# Reading a nanobody interface, one side chain at a time

Let's begin with the surface our nanobody covers: a patch of strands, helices and connecting loops on a predicted metal-binding protein from Acidaminococcaceae. Our sequence may represent just one domain of that protein.

Here is the target: MKKVAIIRCLDVSMRCVGASCMKSFNNRTVKFERYGDEKLELFAGLTCNGCGKTVENDEGLKKKLDRLAEEPVDVVHFSSCTNKKDKENPELKKRCPWVEKMKDYLEGKGVEVVYGTHH

And here is the starting nanobody: QVQLVESGGGLVQAGGSLRLSCAASGFTVEDSNMAWYRQAPGKEREWVAAIFSTLGSTRYADSVKGRFTISRDNAKNTVYLQMNSLKPEDTAVYYCNVYVRQADGRKREYWGQGTQVTVSA

Numbering runs sequentially along each chain, with no antibody scheme. Every structure you will meet is computed, and every gain, loss or tie is an estimate rather than a measurement.

At the outset, the binder's CDR2 loop lies against target Glu112 and its neighbours, CDR1 touches Gly110, and CDR3 reaches Asp74. We compare each design with the baseline, meaning the best sequence so far.

## p.Thr54Asn

We start in CDR2, where binder Thr54 rests against target Arg34 and Tyr35 and hydrogen-bonds to Glu112, using both backbone and side chain. The replacement is predicted to destabilize the complex, so the starting sequence remains our baseline.

The variant cannot be placed reliably on the target. Asparagine can still hydrogen-bond, but it lacks threonine's methyl group and compact branch, so shape may matter as much as polarity.

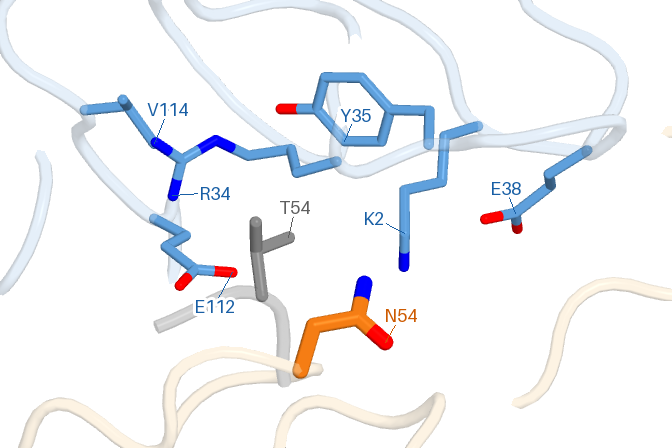
p.Thr54Asn near target Arg34, Tyr35 and Glu112, overlaid on the earlier pose, with the old side chain gray, the new one orange and target residues blue. Throughout, dashed lines are the polar contacts of just the one model drawn; only those that persist from model to model count as bonds in the text.

## p.Asp104Thr

Now to CDR3, where binder Asp104 makes no lasting contact with the target. Carrying threonine, the nanobody is expected to bind about as well as the baseline, which we keep.

Threonine finds no partner either. This charge apparently contributes little to the interface.

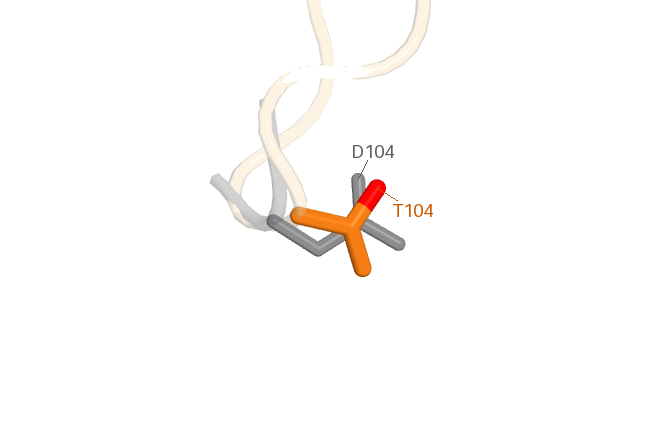
p.Asp104Thr, with no target residue close enough to draw.

## p.Glu30Ser

Binder Glu30, in CDR1, also has no regular partner on the target. With serine, the modelled hold tightens greatly, and this design becomes the baseline.

Serine makes no steady contact itself, but the pose shifts. Binder Thr54 now leans on target Lys2 and Val75, giving up Arg34 and its side-chain bond to Glu112. Binder Leu55 picks up Tyr35, while Ser53 loses its backbone bond to Glu112. Perhaps removing a negative charge helps near this partly acidic surface, but the contacts don't establish the cause.

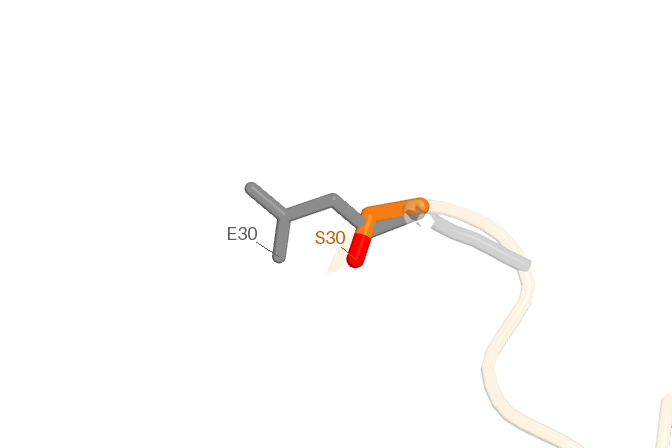
p.Glu30Ser, with the old binder overlaid on the new pose and no target residue in range.

## p.Phe52Arg

Back in CDR2, binder Phe52 lies across target Glu107, Gly110, Val111 and Glu112. The computed verdict on arginine is much weaker binding, and we leave it behind.

No dependable pose emerges. You might expect those glutamates to welcome a positive charge, but the likely need is for a broad, nonpolar face to cover backbone and side-chain carbons.

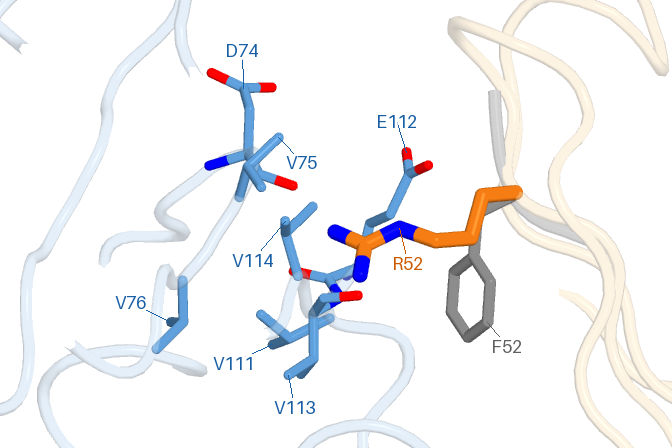
p.Phe52Arg overlaid on the earlier pose, near target Val111, Glu112 and Val113.

## p.Asn33Thr

Binder Asn33, in CDR1, hydrogen-bonds to the backbone of target Gly110. Threonine is predicted to destabilize the complex severely, so asparagine stays.

The binder's placement becomes uncertain. Glycine leaves its backbone accessible, and asparagine's amide seems well positioned to meet it. Threonine's shorter reach may be insufficient.

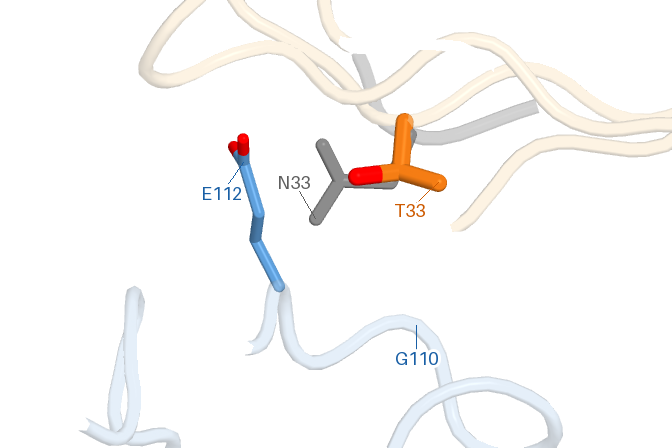
p.Asn33Thr beside target Gly110 and Glu112.

## p.Tyr99Asp

In CDR3, binder Tyr99 covers target Lys109 and Gly110 and hydrogen-bonds to the backbone of Gly108. Carrying aspartate, the nanobody is predicted to be a far weaker binder, and the baseline stands.

Aspartate keeps none of those contacts, and binder Lys107 also loses a hydrogen bond to the Lys109 backbone. Despite the nearby target lysine, a short acid apparently cannot substitute for a ring that reaches this helix end.

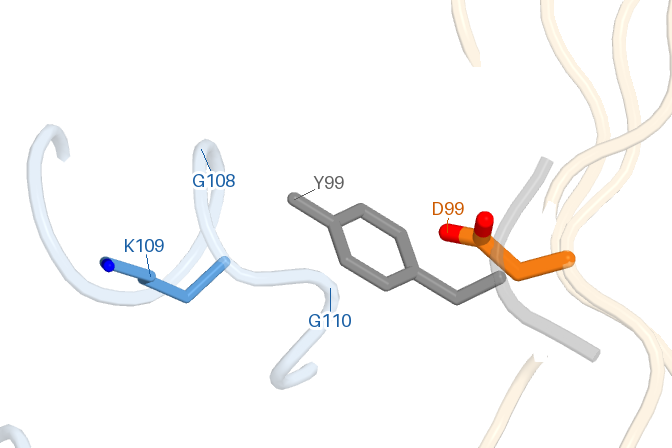
p.Tyr99Asp with target Gly108, Lys109 and Gly110.

## p.Ser57Asp

Binder Ser57, in CDR2, nestles against target Glu112 and hydrogen-bonds to it through both backbone and hydroxyl. With aspartate, the computed hold loosens sharply, so we retain serine.

We get no trustworthy pose. The chemistry suggests a reason: we have removed a hydrogen-bond donor and put a negative charge beside a glutamate.

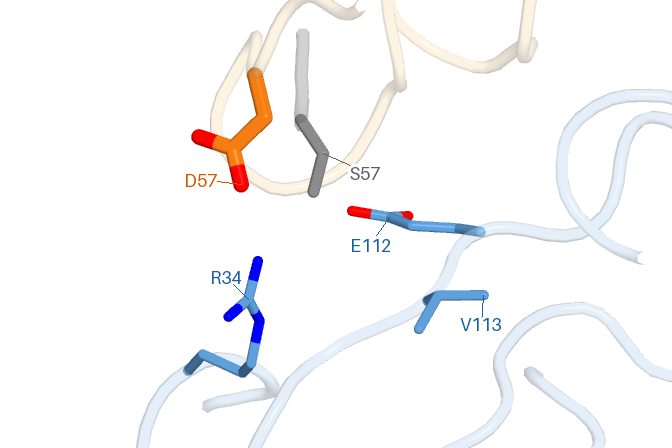
p.Ser57Asp near target Arg34, Glu112 and Val113.

## p.Asn33His

We return to binder Asn33 and its bond to the target's Gly110 backbone, this time with histidine. The verdict is much poorer predicted binding, and the baseline is unchanged.

Histidine touches Gly110 without making the hydrogen bond, and binder Tyr99 loses its contacts with Gly108, Lys109 and Gly110. The ring may crowd its neighbour. Taken with threonine, this suggests that the site needs asparagine's particular reach and geometry.

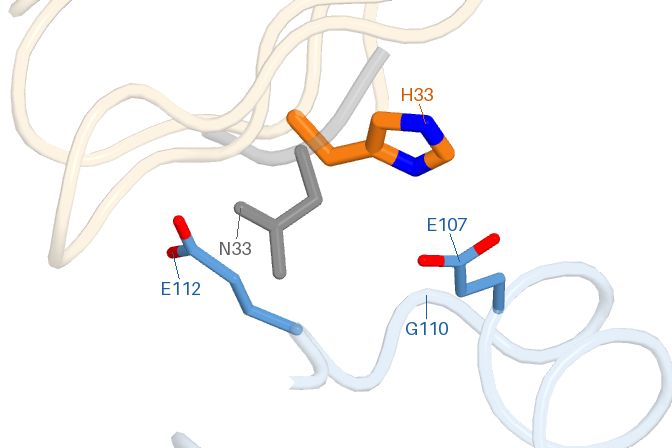
p.Asn33His with target Glu107, Gly110 and Glu112.

## p.Leu55Met

Binder Leu55, in CDR2, sits among target Arg34, Tyr35, Val75 and Glu112, with backbone hydrogen bonds to Arg34 and Glu112. Methionine strongly destabilizes the modelled complex and is not carried forward.

The pose shifts. Methionine touches Arg34 and Val114 and keeps the Glu112 backbone bond, but leaves Tyr35 and Val75. Binder Thr54 loses Lys2 and Val75, and Gly56 loses its bond to Glu112. New bonds from binder Asp31 to Lys2 and Ser53 to Glu112 apparently don't compensate. Both side chains are hydrophobic, so leucine's branched shape probably makes the difference.

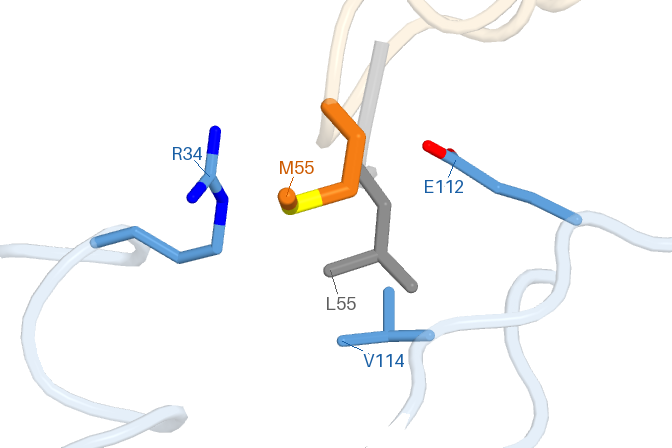
p.Leu55Met near target Arg34, Glu112 and Val114, with the old binder overlaid on the new pose.

## p.Arg59Tyr

Further along CDR2, binder Arg59 lies against target Glu107 in a salt bridge and hydrogen-bonds to the Val113 backbone, although it sits near the like-charged Lys103. Carrying tyrosine, the nanobody is expected to bind far more weakly, so arginine remains.

No convincing placement is found. Tyrosine removes the repulsion but cannot form the salt bridge, and arginine's attractions probably outweigh its awkward neighbour.

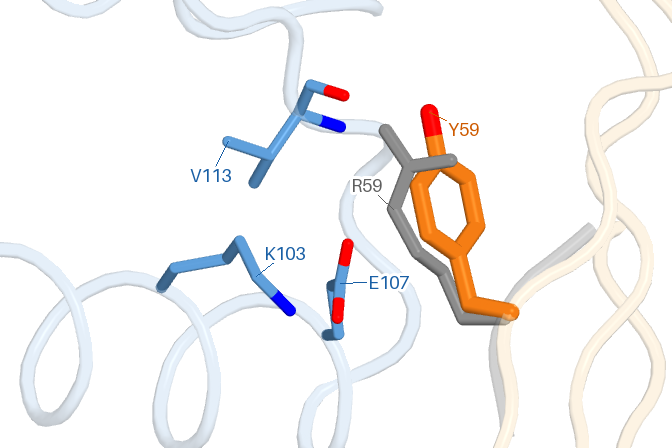
p.Arg59Tyr overlaid on the earlier pose, with target Lys103, Glu107 and Val113.

## p.Thr58Ile

Next door, binder Thr58 has no persistent contact with the target. With isoleucine, the predicted hold tightens. This is our new baseline, carrying p.Glu30Ser + p.Thr58Ile.

Isoleucine also stays clear of the target, but binder Leu55 gains contact with Val114. Isoleucine favors extended backbone conformations and might steady this stretch of CDR2, though that is only an inference.

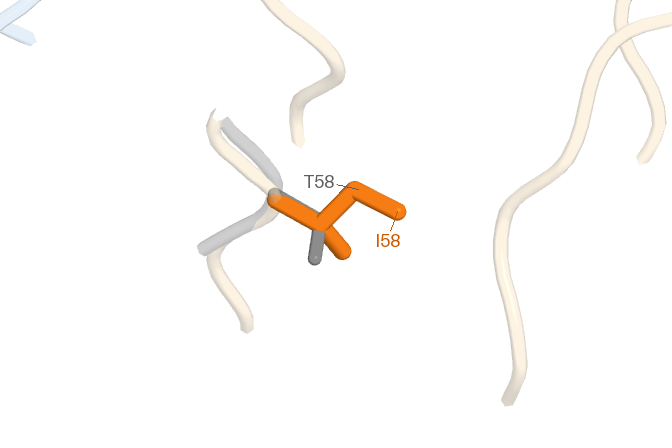
p.Thr58Ile, with no target residue near enough to show.

## p.Ser57Thr

Consider binder Ser57 again, still tucked against target Glu112 and bonded to it through backbone and hydroxyl. The computed verdict on threonine is roughly steady binding, so we stay with serine.

Threonine preserves those interactions, although binder Leu55 no longer presses against Glu112, nor Arg59 against Lys103. Compare this with aspartate: a small, neutral hydroxyl seems to be what matters, and there is room for a methyl.

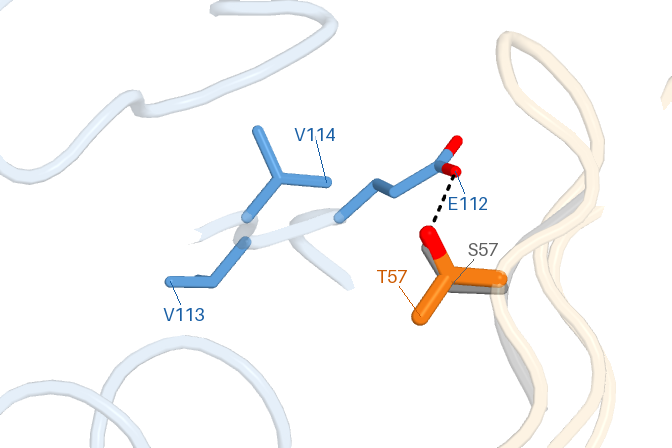
p.Ser57Thr alongside target Glu112, Val113 and Val114.

## p.Phe52Ile

In the current baseline, binder Phe52 covers target Glu107, Val111 and Glu112. Isoleucine is predicted to destabilize the complex greatly, and we keep the ring.

As with arginine, the pose is unresolved. Hydrophobicity alone therefore seems insufficient, and the common loss in both replacements is the flat aromatic face.

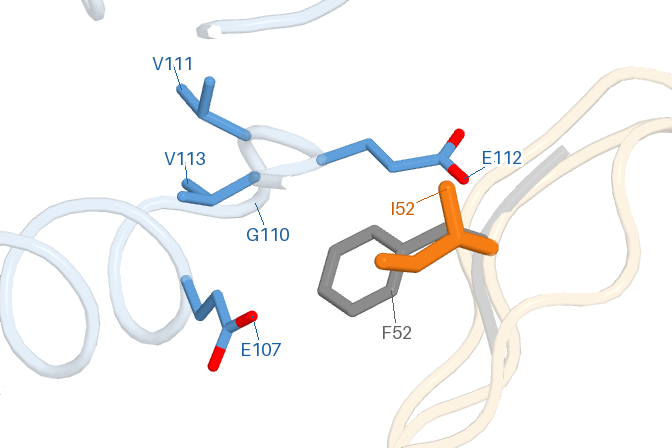
p.Phe52Ile overlaid on the earlier pose, near target Glu107, Val111 and Glu112.

## p.Leu55Gly

Binder Leu55 now touches target Arg34, Tyr35, Val75, Glu112 and Val114, and keeps its backbone bonds. Carrying glycine, the nanobody is a far weaker binder by prediction, so the baseline holds.

We cannot locate the binder with confidence. Glycine could in principle make the backbone bonds, but it leaves the space unfilled and the loop more flexible. Together with methionine, it argues for a closely fitting side chain.

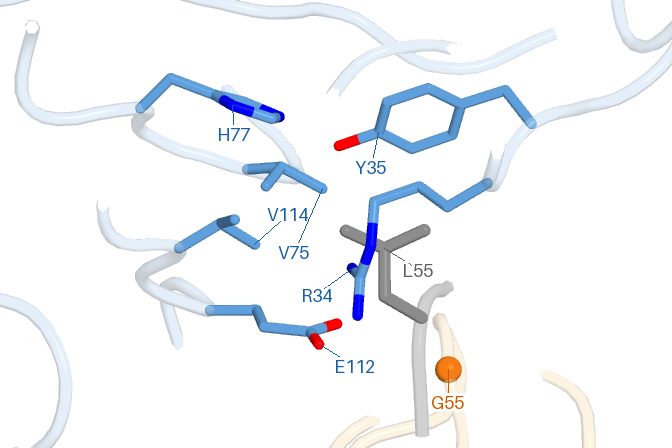
p.Leu55Gly among target Arg34, Tyr35, Val75, Glu112 and Val114.

## p.Tyr99Ser

Binder Tyr99, in this baseline, rests on target Lys109 and Gly110. With serine, the modelled hold loosens, and tyrosine stays.

Serine makes no sustained contact. Since a neutral residue and an acid both fall short, losing the ring is the likely shared problem. Aspartate's larger penalty might reflect its charge, but the baselines differ.

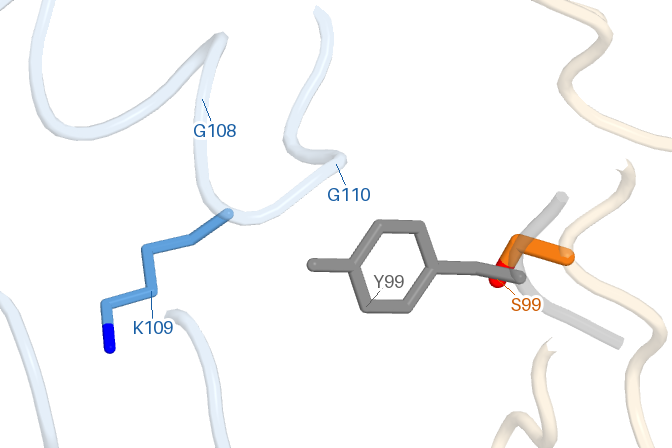
p.Tyr99Ser near target Gly108, Lys109 and Gly110.

## p.Arg106Met

Binder Arg106, in CDR3, has no consistent target partner. The verdict on methionine is essentially unchanged predicted binding, and we don't adopt it.

Methionine only grazes target Glu70. Like position 104, this one appears peripheral.

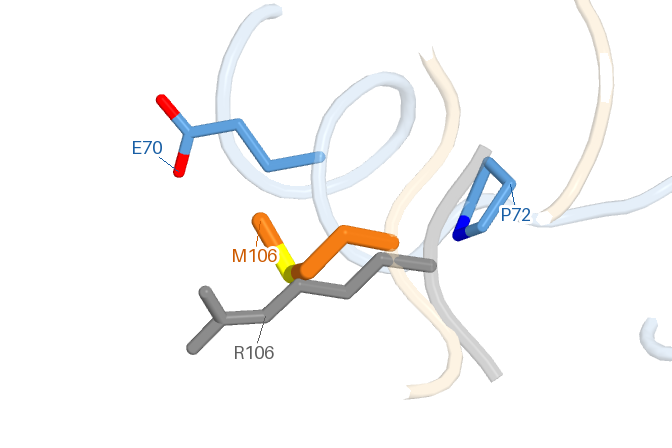
p.Arg106Met with target Glu70 and Pro72.

## What this target asks of a binder

Our best design overall carries p.Glu30Ser + p.Thr58Ile: QVQLVESGGGLVQAGGSLRLSCAASGFTVSDSNMAWYRQAPGKEREWVAAIFSTLGSIRYADSVKGRFTISRDNAKNTVYLQMNSLKPEDTAVYYCNVYVRQADGRKREYWGQGTQVTVSA

Its interface is modelled with confidence, and it is predicted to bind far better than the starting nanobody. Notice that neither replacement makes steady contact with the target.

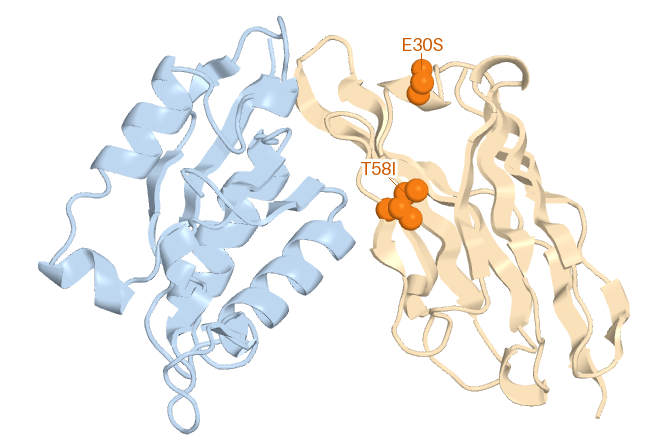
The final complex, with the target pale blue, the binder pale orange and the side chains that differ from the start as orange spheres.

So what do the predictions favor? At the centre, they favor a CDR2 whose backbone, from binder positions 54 to 57, hydrogen-bonds to target Glu112. Around it, they prefer an aromatic ring at 52, threonine at 54, and leucine at 55 against target Arg34, Tyr35, Val75 and Val114. Binder position 57 suits a small hydroxyl, and 59 an arginine paired with target Glu107.

At the target's helix end and Gly110 loop, they favor binder Asn33 for its backbone bond and Tyr99 for its ring. Binder Arg101 pairs with target Asp74 and Lys107 touches Pro72, though neither is varied here. Away from the contacts, binder Ser30 and Ile58 are preferred, while 104 and 106 tolerate the replacements tried.

The predictions argue against placing an acid beside target Glu112, trading either ring for a hoped-for salt bridge, or assuming that one hydrophobic side chain can stand in for another. They favor preserving the close-fitting core and looking for gains at the positions around it.